Client: The target is a KH domain-containing protein from a Candidatus Bathyarchaeota archaeon.

Target sequence: MERVVNVVREVAYAIVGPNKVKVEHSEGNQTLLITLRAVDRKSAGLLIGKNGRIISAIRVIAQVVGQSVNRTMKVVVEVFTEGNRA

Starting antibody Fv, with heavy (HC) and light (LC) chains each numbered sequentially: VH: EVKLEESGGGLVQAGGSMKLSCVASGFNFRDYLFNWVRQSPEKGLEWVAEIGDKMFGYATHYAESVKGRFSISRDDSRSTVYLQMNNLRAEDTGIYYCTRRSFYSPFRNTYWGQGTSVTVSS VL: DIVLTQSPASLAVSPGQRATISCRPSESIDDNPDSFMNWFQQKPGQPPKLLIYASDFLKSGVPARFTGSGSGTDFSLNIHPMEEDDIAMYFCQQLGIGGMTFGGGTKLEIK

Structure prediction before any mutation:
């Protein structure tokens, strides 16, 4: 699971810069939640991308890497900026 | 405080039309996608339609059972979602809920309105 | 389209005992990174209330006696210990890009 978080972190850093996002994670039973805490709406928007294409690609990569570690692992990636975005 | 409040329901004859509204407050309406979900004793909870935000070109999606008869829309300046329902059938009877969704956290629907009741008489 | 088969349709459980509700998608949702299983509680006259998201994450403020589990085509909601406040309808939901699907519901009662 450190591998999954590390991959997502490096991708997020490449997109917005390491000073523009904090990467956190939380573990459930067979699920890993990765939170990309963007410092502002512009950085969150870059992580999402037009029509959600960037965040969708990040989610695909995270899932593939997660299943290489644990075949039944589900990886969930969310973006956070001011307030709860649920 | 996040709030979603549906209105516009009531009694309508089969073949008729009705327009529902969902007024939102307590959050930046423009950043969210919205869905209508209906509920009846016969079918339980049933997804009806979704409308995207500006980032997604305000794309709309419909359940097969309502395609061609229902139209979802939004007015960002009024923080309101609409559902125009035409050629209504008895099976459209139910409580219609408005719920929001975000691509920031696309895996849950946390906030729902109280619902508005629609009864289609035959 | 994914169909969710929820069982049982009705369940009566004594206080303090365990209630288990099953939800089975018609195809595995693990292979789709944009497809998630959620659980809702609904009491009479109220909208659905989110309990569990992404299979096993407990929504803030929901009691720890609710647990979600499963993967692929076999998901469950577990309530232990059962309390009278838990009398309600329960629904699973598959949430994906461009839509969602619900299970048929389970009525949970006190035995």
């Amino acid at each position: 699971m450190e591998r999954v978080v590390n991959v997502v972190r490096e991708v997020a850093y490449a997109i917005v810069g390491p000073n523009k996002v904090k990467v956190e994670h939380s573990e459930g039973n067979q699920t890993l939640l990765i939170t990309l805490r963007a410092v502002d709406r512009k950085s969150a928007g870059l992580l999402i991308g037009k029509n959600g294409r960037i965040i969708s690609a990040i989610r695909v990569i995270a899932q593939v890497v997660g299943q290489s570690v644990n075949r039944t692992m589900k990886v969930v990636v969310e973006v956070f900026t001011e307030g709860n975005r649920a | 405080e996040v709030k979603l409040e549906e209105s516009g329901g009531g009694l309508v004859q089969a073949g008729g039309s009705m327009k529902l509204s969902c007024v939102a407050s307590g959050f930046n309406f423009r950043d969210y996608l919205f869905n209508w979900v209906r509920q009846s004793p016969e079918k339980g909870l049933e997804w009806v339609a979704e409308i995207g935000d500006k980032m997604f070109g305000y794309a709309t999606h419909y359940a097969e059972s309502v395609k061609g008869r229902f139209s979802i829309s939004r007015d960002d300046s009024r923080s309101t979602v609409y559902l125009q329902m035409n050629n209504l059938r008895a099976e459209d009877t139910g409580i219609y809920y408005c719920t929001r969704r975000s691509f920031y956290s696309p895996f849950r629907n946390t906030y729902w309105g109280q619902g508005t009741s629609v009864t289609v008489s035959s | 389209d994914i169909v969710l088969t929820q069982s049982p349709a009705s369940l009566a459980v004594s206080p303090g005992q365990r209630a288990t509700i099953s939800c089975r998608p018609s195809e595995s949702i693990d292979d789709n990174p944009d497809s998630f299983m959620n659980w809702f509680q609904q009491k009479p006259g109220q909208p659905p209330k989110l309990l569990i998201y992404a299979s096993d994450f407990l929504k803030s403020g929901v009691p720890a006696r609710f647990t979600g589990s499963g993967s692929g085509t076999d998901f469950s909601l577990n309530i232990h210990p059962m309390e009278e406040d838990d009398i309600a309808m329960y629904f699973c939901q598959q949430l994906g890009i461009g839509g969602m699907t619900f299970g048929g519901g389970t009525k949970l009662e006190i035995k």

All structures and binding effects here come from computed models of the complex, not from measurements.

What does HC R30E, in CDR-H1, do in the first trial?

Consultant: It is predicted to bind more tightly, and becomes the template, the design on which further substitutions are made. The arginine has no stable target contact, whereas the glutamate grazes R41 in a target helix. Replacing a positive charge with a negative one probably suits that basic neighbor. LC P33 also gains contact with target R59.

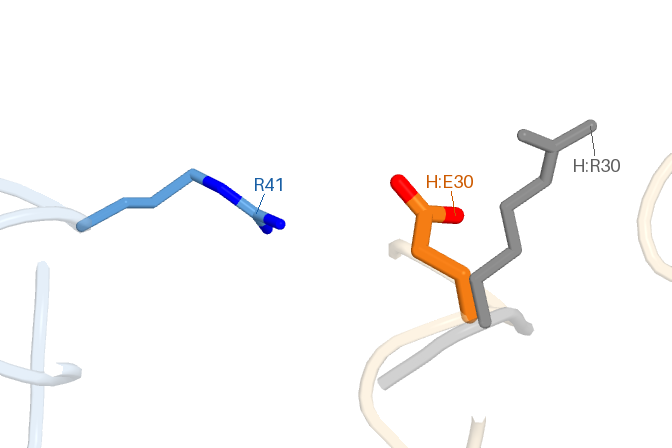
HC R30E is shown with the old side chain in gray, the new one in orange and target R41 in blue. The close-ups each come from a single predicted structure, whose polar contacts are dashed; a bond that most other predictions lack is treated as absent in the text.

Client: What about LC N32D, in CDR-L1?

Consultant: This variant is also predicted to bind more tightly, so the substitution joins the template. Both residues hydrogen-bond to target K74 through their backbone. The added charge may complement that lysine, though the visible gains lie elsewhere: HC M55 meets target N51, and LC D56 engages target N29 and T31 more fully.

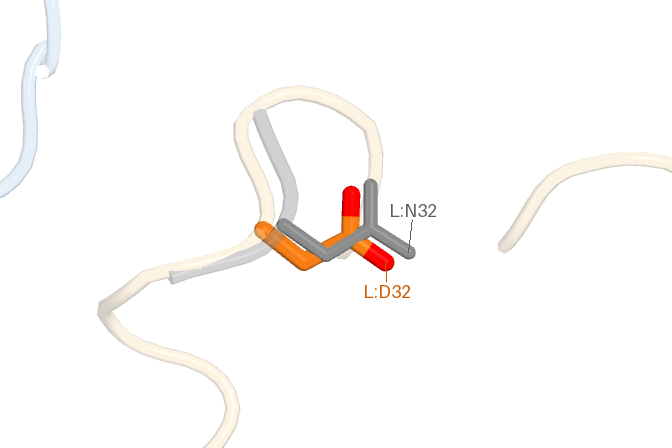
LC N32D is shown, with no target residue near enough to draw.

Client: And LC D56E, in CDR-L2?

Consultant: The design is predicted to bind more weakly, and the aspartate stays. The longer glutamate keeps the hydrogen bonds to target N29, Q30 and T31 and even touches more of that turn, so local contacts do not explain the result. Farther away, HC E30 gains a salt bridge to target R41, but HC M55 leaves target N51 and LC D31 loses its hydrogen bond to target Q67.

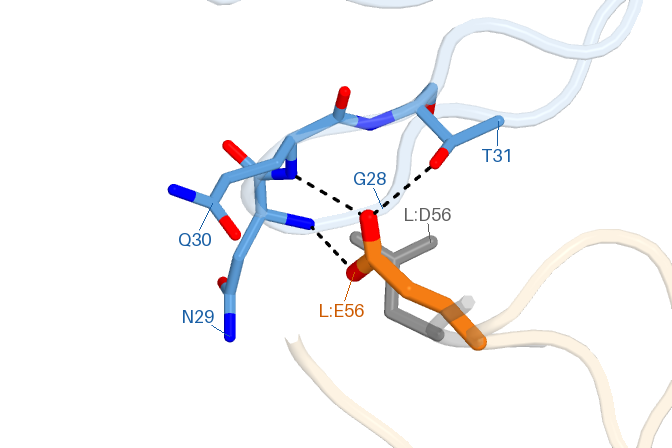
LC D56E appears beside target G28, N29, Q30 and T31.

Client: How does HC S105G, in CDR-H3, fare?

Consultant: With glycine, the Fv is predicted to bind more weakly. Serine hydrogen-bonds to E78 on a target strand and rests against target A86, while glycine only skims E78. The flanking HC Y104 and P106 also lose packing against target V79 and R59, respectively, which suggests a less well-seated loop.

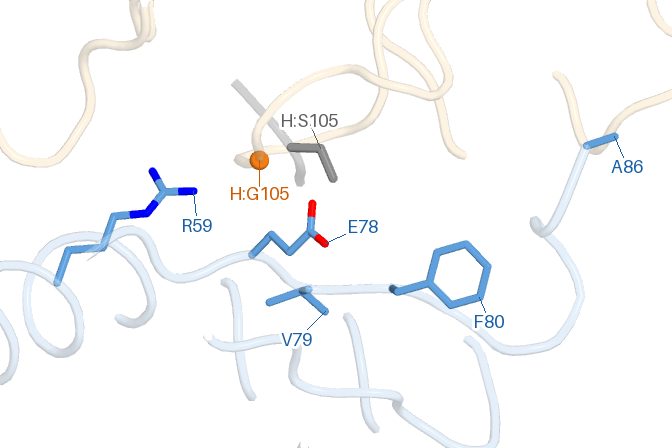
HC S105G is shown with target R59, E78, V79, F80 and A86.

Client: What happens with LC S35D, in CDR-L1?

Consultant: Predicted binding is about the same, and the template keeps serine. Either residue hydrogen-bonds to target K74 through its backbone, which may be why the side chain matters little.

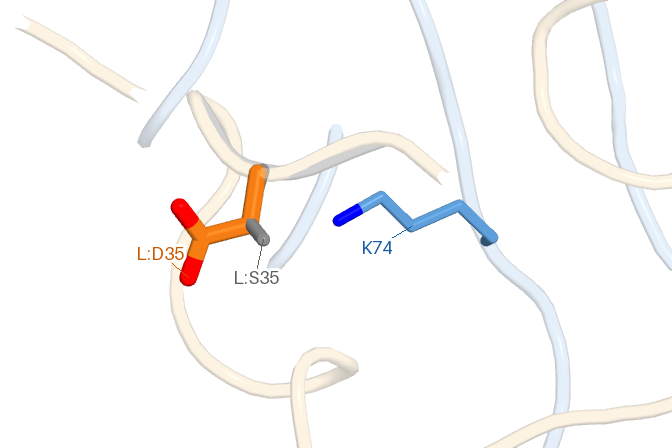
LC S35D appears next to target K74.

Client: What does HC S105Y do?

Consultant: That variant is predicted to bind much more weakly. The ring spreads over target E78, F80, R85 and A86, and the tyrosine bonds to the backbone of target N84. However, serine's hydrogen bond to E78 disappears, as does the bond from the HC Y104 backbone to target R59. Broader contact apparently cannot replace these polar interactions.

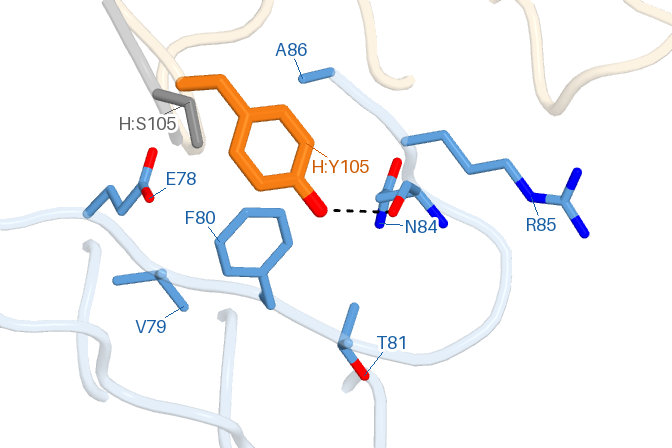
HC S105Y is shown among target E78, F80, N84, R85 and A86.

Client: And HC R108M, farther along CDR-H3?

Consultant: It is predicted to bind far more weakly. Arginine forms a salt bridge with target E78 and lies against target F80 and A86, whereas methionine keeps only the F80 contact. Methionine is long and flexible but uncharged, so the missing salt bridge is the likely cause.

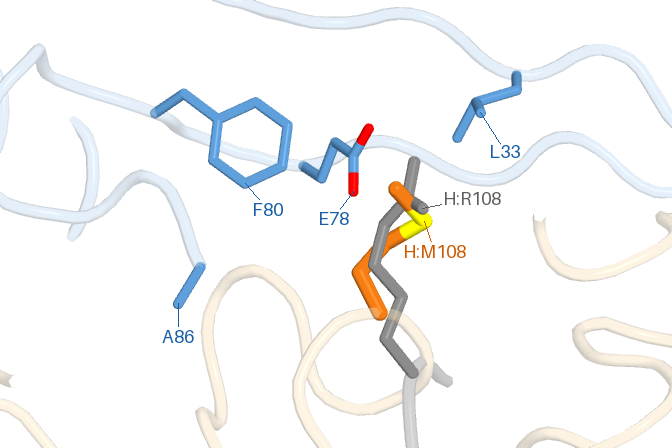
HC R108M appears with target L33, E78, F80 and A86.

Client: What about its neighbor, HC F107L?

Consultant: Leucine gives a design that is predicted to bind more weakly. Phenylalanine spans L33, V76 and E78 on the target's strands, but leucine reaches only V76. HC S105 also loses its hydrogen bond to target E78. The broad ring probably both covers this surface and helps position the adjacent polar residues.

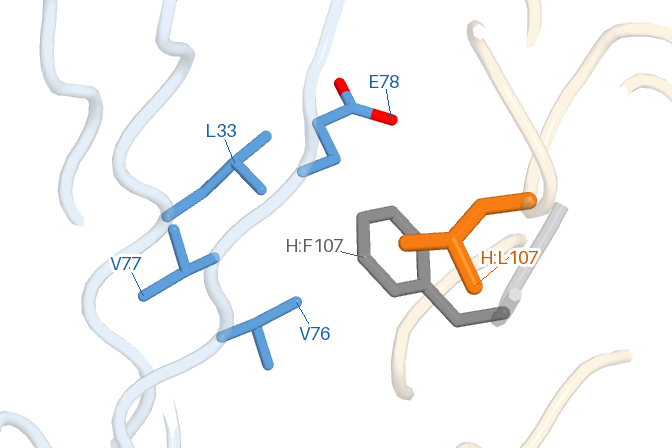
HC F107L is shown against target L33, V76, V77 and E78.

Client: How does HC R108Y compare with the template?

Consultant: It is predicted to bind much more weakly. Like methionine, tyrosine retains contact with target F80 but gives up the salt bridge to target E78. HC P106 and F107 also lose contact with target R59 and L33, respectively. Having different neutral side chains fare alike strengthens the case for a positive charge here.

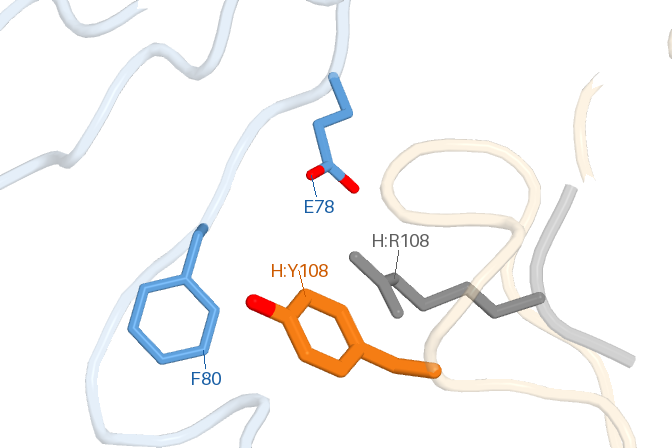
HC R108Y appears with target E78 and F80, the old binder overlaid on the new pose.

Client: What comes of LC P33R, in CDR-L1?

Consultant: The Fv is predicted to bind far more weakly. Proline sits against R59 and V60 on a target helix, while arginine contacts V60 and Q63. Nearby, LC D30 and D31 lose their hydrogen bonds to target Q63 and Q67. Proline's compact, rigid ring may hold the loop in a shape that fits this helix.

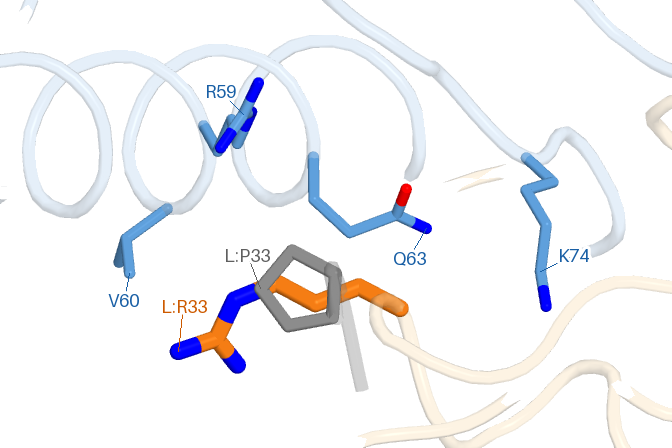
LC P33R is shown with target R59, V60, Q63 and K74.

Client: And HC S105K?

Consultant: With lysine, the design is predicted to bind much more weakly. It touches target E78 and A86 but, despite its charge, makes no salt bridge to replace serine's hydrogen bond. The HC Y104 backbone again loses its bond to target R59. Glycine, tyrosine and lysine all forfeit the E78 hydrogen bond, and the larger residues cost more, suggesting limited room.

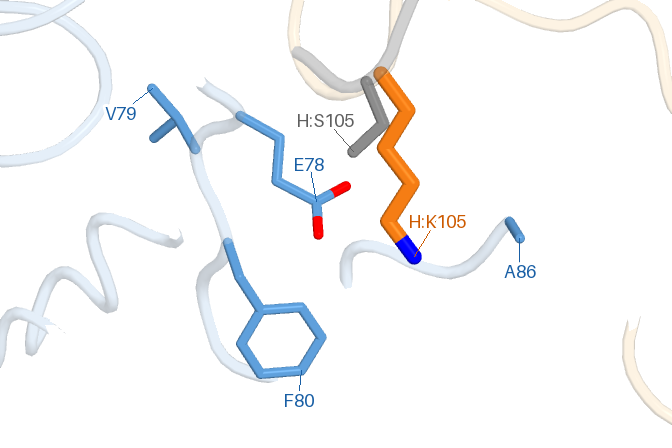
HC S105K appears beside target E78, V79, F80 and A86.

Client: What does LC P33Q do?

Consultant: This variant is predicted to bind far more weakly too. Glutamine touches target Q63 in place of R59 and V60, and LC D30 and D31 lose the same hydrogen bonds as with arginine. Since glutamine is neutral, losing proline's shape explains both trials better than charge repulsion does.

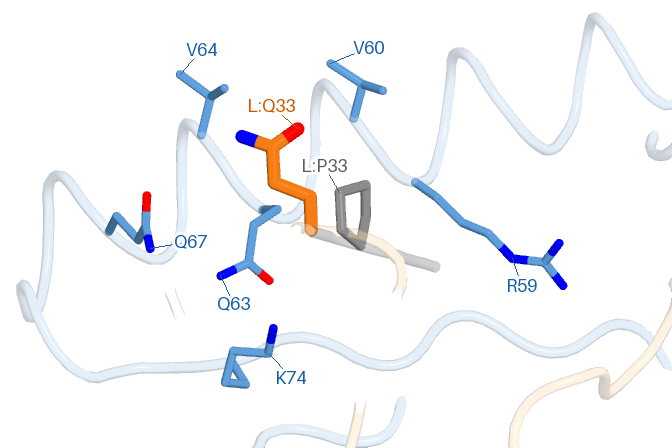
LC P33Q is shown with target R59, V60, Q63, V64, Q67 and K74.

Client: How about LC S55V, in CDR-L2?

Consultant: Predicted binding is essentially unchanged, so serine stays. Its hydrogen bond to target T31 gives way to a faint contact from valine, while the LC D30 backbone gains a bond to target Q67. The T31 bond appears either dispensable or easily offset.

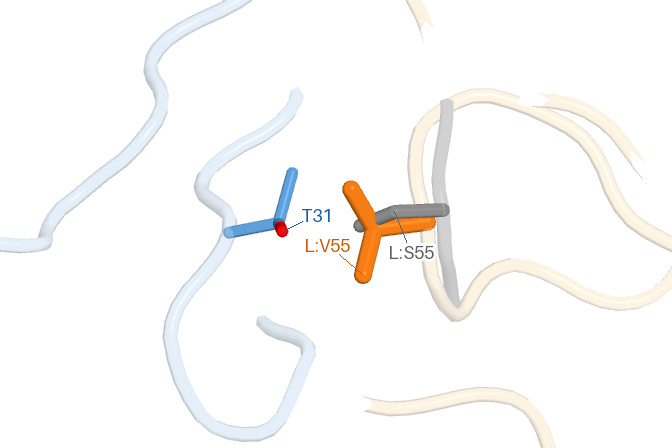
LC S55V appears next to target T31.

Client: And LC F57S, in the same loop?

Consultant: It is predicted to bind much more weakly. Phenylalanine covers target S26, E27, G28, T31 and L33, across neighboring strands and their connecting turn. The serine variant cannot be placed reliably on the target, so its contacts are unknown. A small polar side chain presumably cannot replace the ring's broad surface.

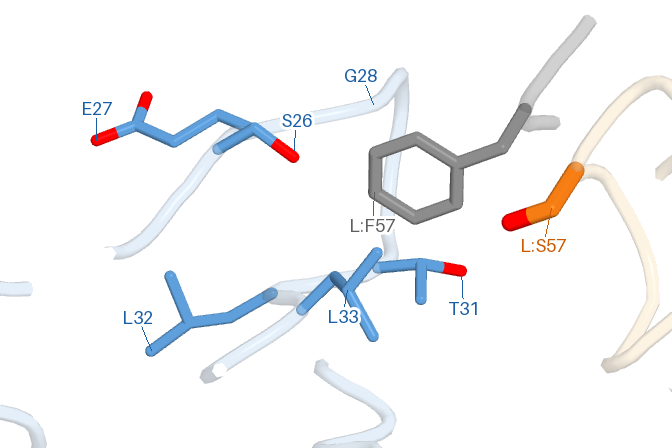
LC F57S is shown with target S26, E27, G28, T31, L32 and L33.

Client: What happens with LC D30N, in CDR-L1?

Consultant: The design is predicted to bind more tightly and becomes the template. Aspartate offers just a backbone hydrogen bond to target Q63. Asparagine keeps it, adds one from its backbone to target Q67, bonds to the backbone of target T72 and leans against target K74, although LC D31 loses its bond to Q67. Unlike a carboxylate, an amide can donate a hydrogen bond, which plausibly suits the target backbone here.

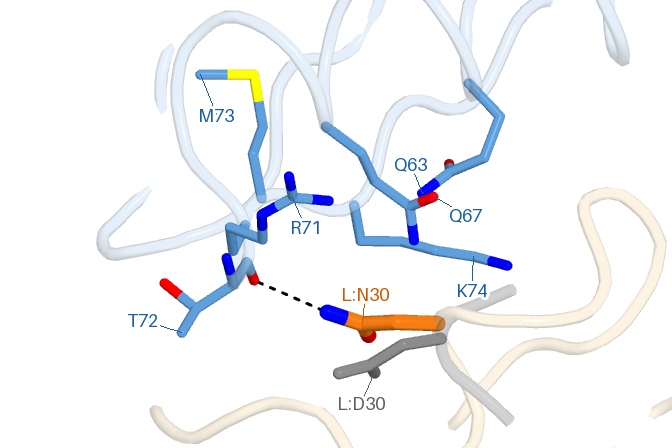
LC D30N appears among target Q63, Q67, R71, T72, M73 and K74.

Client: What does the adjacent LC D31L do on this template?

Consultant: It is predicted to bind about as tightly, and is not carried forward. Aspartate and leucine each only brush target Q67, so this side chain seems to contribute little. LC N30 loses its backbone bond to Q67 without evident cost.

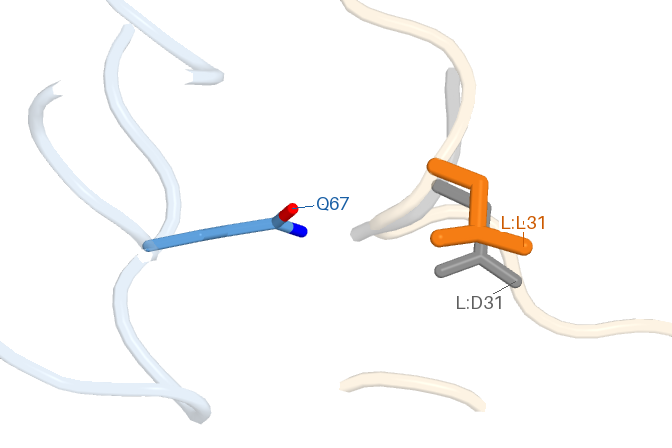
LC D31L is shown beside target Q67.

Client: And LC D32Y?

Consultant: The tyrosine variant is predicted to bind more weakly. The backbone bond to target K74 persists and LC P33 gains contact with target Q63, so the contacts offer no clear explanation. Aspartate's advantage over both asparagine and tyrosine could reflect longer-range charge attraction or an effect on loop shape.

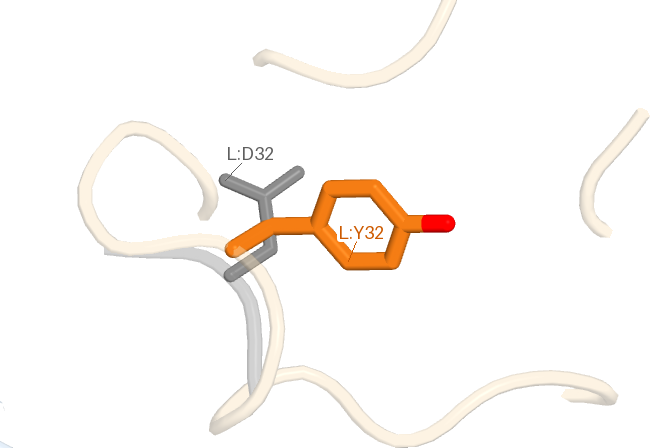
LC D32Y is shown, with no target residue close enough to include.

Client: How does LC D56E fare with LC N30 in place?

Consultant: This time predicted binding is about level with the template, which keeps aspartate. Both acids contact target G28, N29 and T31 and make the same hydrogen bonds along that turn. LC A54 and S55 lose their bonds to target T31, and LC D31 replaces N30 as the partner of target Q67. The substitution's effect seems to depend on the surrounding design, but neither trial favors glutamate.

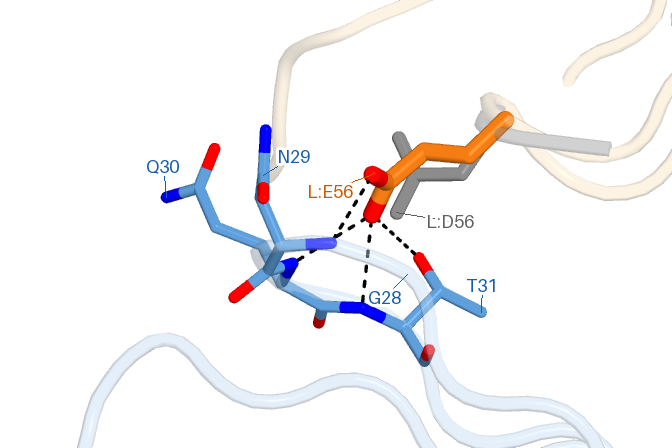
LC D56E appears with target G28, N29, Q30 and T31.

Client: Which design comes out best overall?

Consultant: The one carrying HC R30E + LC D30N + LC N32D. It is predicted to bind much more tightly than the starting Fv, with a confidently modelled interface.

Its sequence is: VH: EVKLEESGGGLVQAGGSMKLSCVASGFNFEDYLFNWVRQSPEKGLEWVAEIGDKMFGYATHYAESVKGRFSISRDDSRSTVYLQMNNLRAEDTGIYYCTRRSFYSPFRNTYWGQGTSVTVSS VL: DIVLTQSPASLAVSPGQRATISCRPSESINDDPDSFMNWFQQKPGQPPKLLIYASDFLKSGVPARFTGSGSGTDFSLNIHPMEEDDIAMYFCQQLGIGGMTFGGGTKLEIK

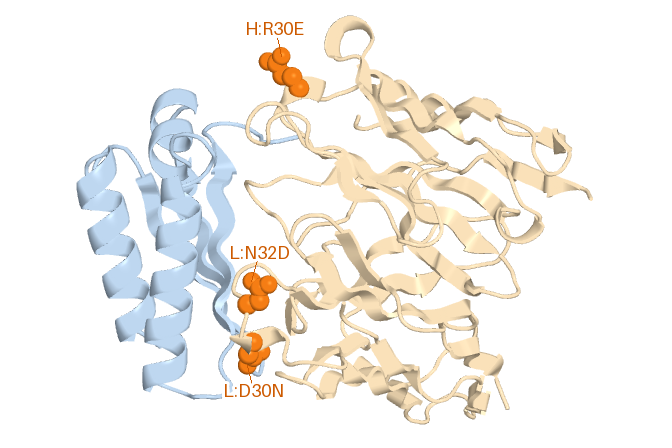
The whole complex shows the target in pale blue, the binder in pale orange and the side chains that differ from the start as orange spheres.

Client: So what does this target want from a binder?

Consultant: The predictions favor a CDR-H3 that surrounds target E78, with a small hydrogen-bonding serine at HC 105, an aromatic ring at HC 107 and a positively charged arginine at HC 108. They also favor LC P33 against the target helix, LC F57 across the strands and LC D56 at the turn.

The predicted gains come from polar adjustments around that core: an acid at HC 30 near target R41, an amide at LC 30 to meet the target backbone, and aspartate at LC 32. LC 31, 35 and 55 tolerate the substitutions tried without benefiting.

The predictions argue against shrinking the aromatic side chains at HC 107 and LC 57, replacing LC P33, neutralizing HC R108, or putting glycine or a bulky residue at HC 105, even when the replacement touches more of the target.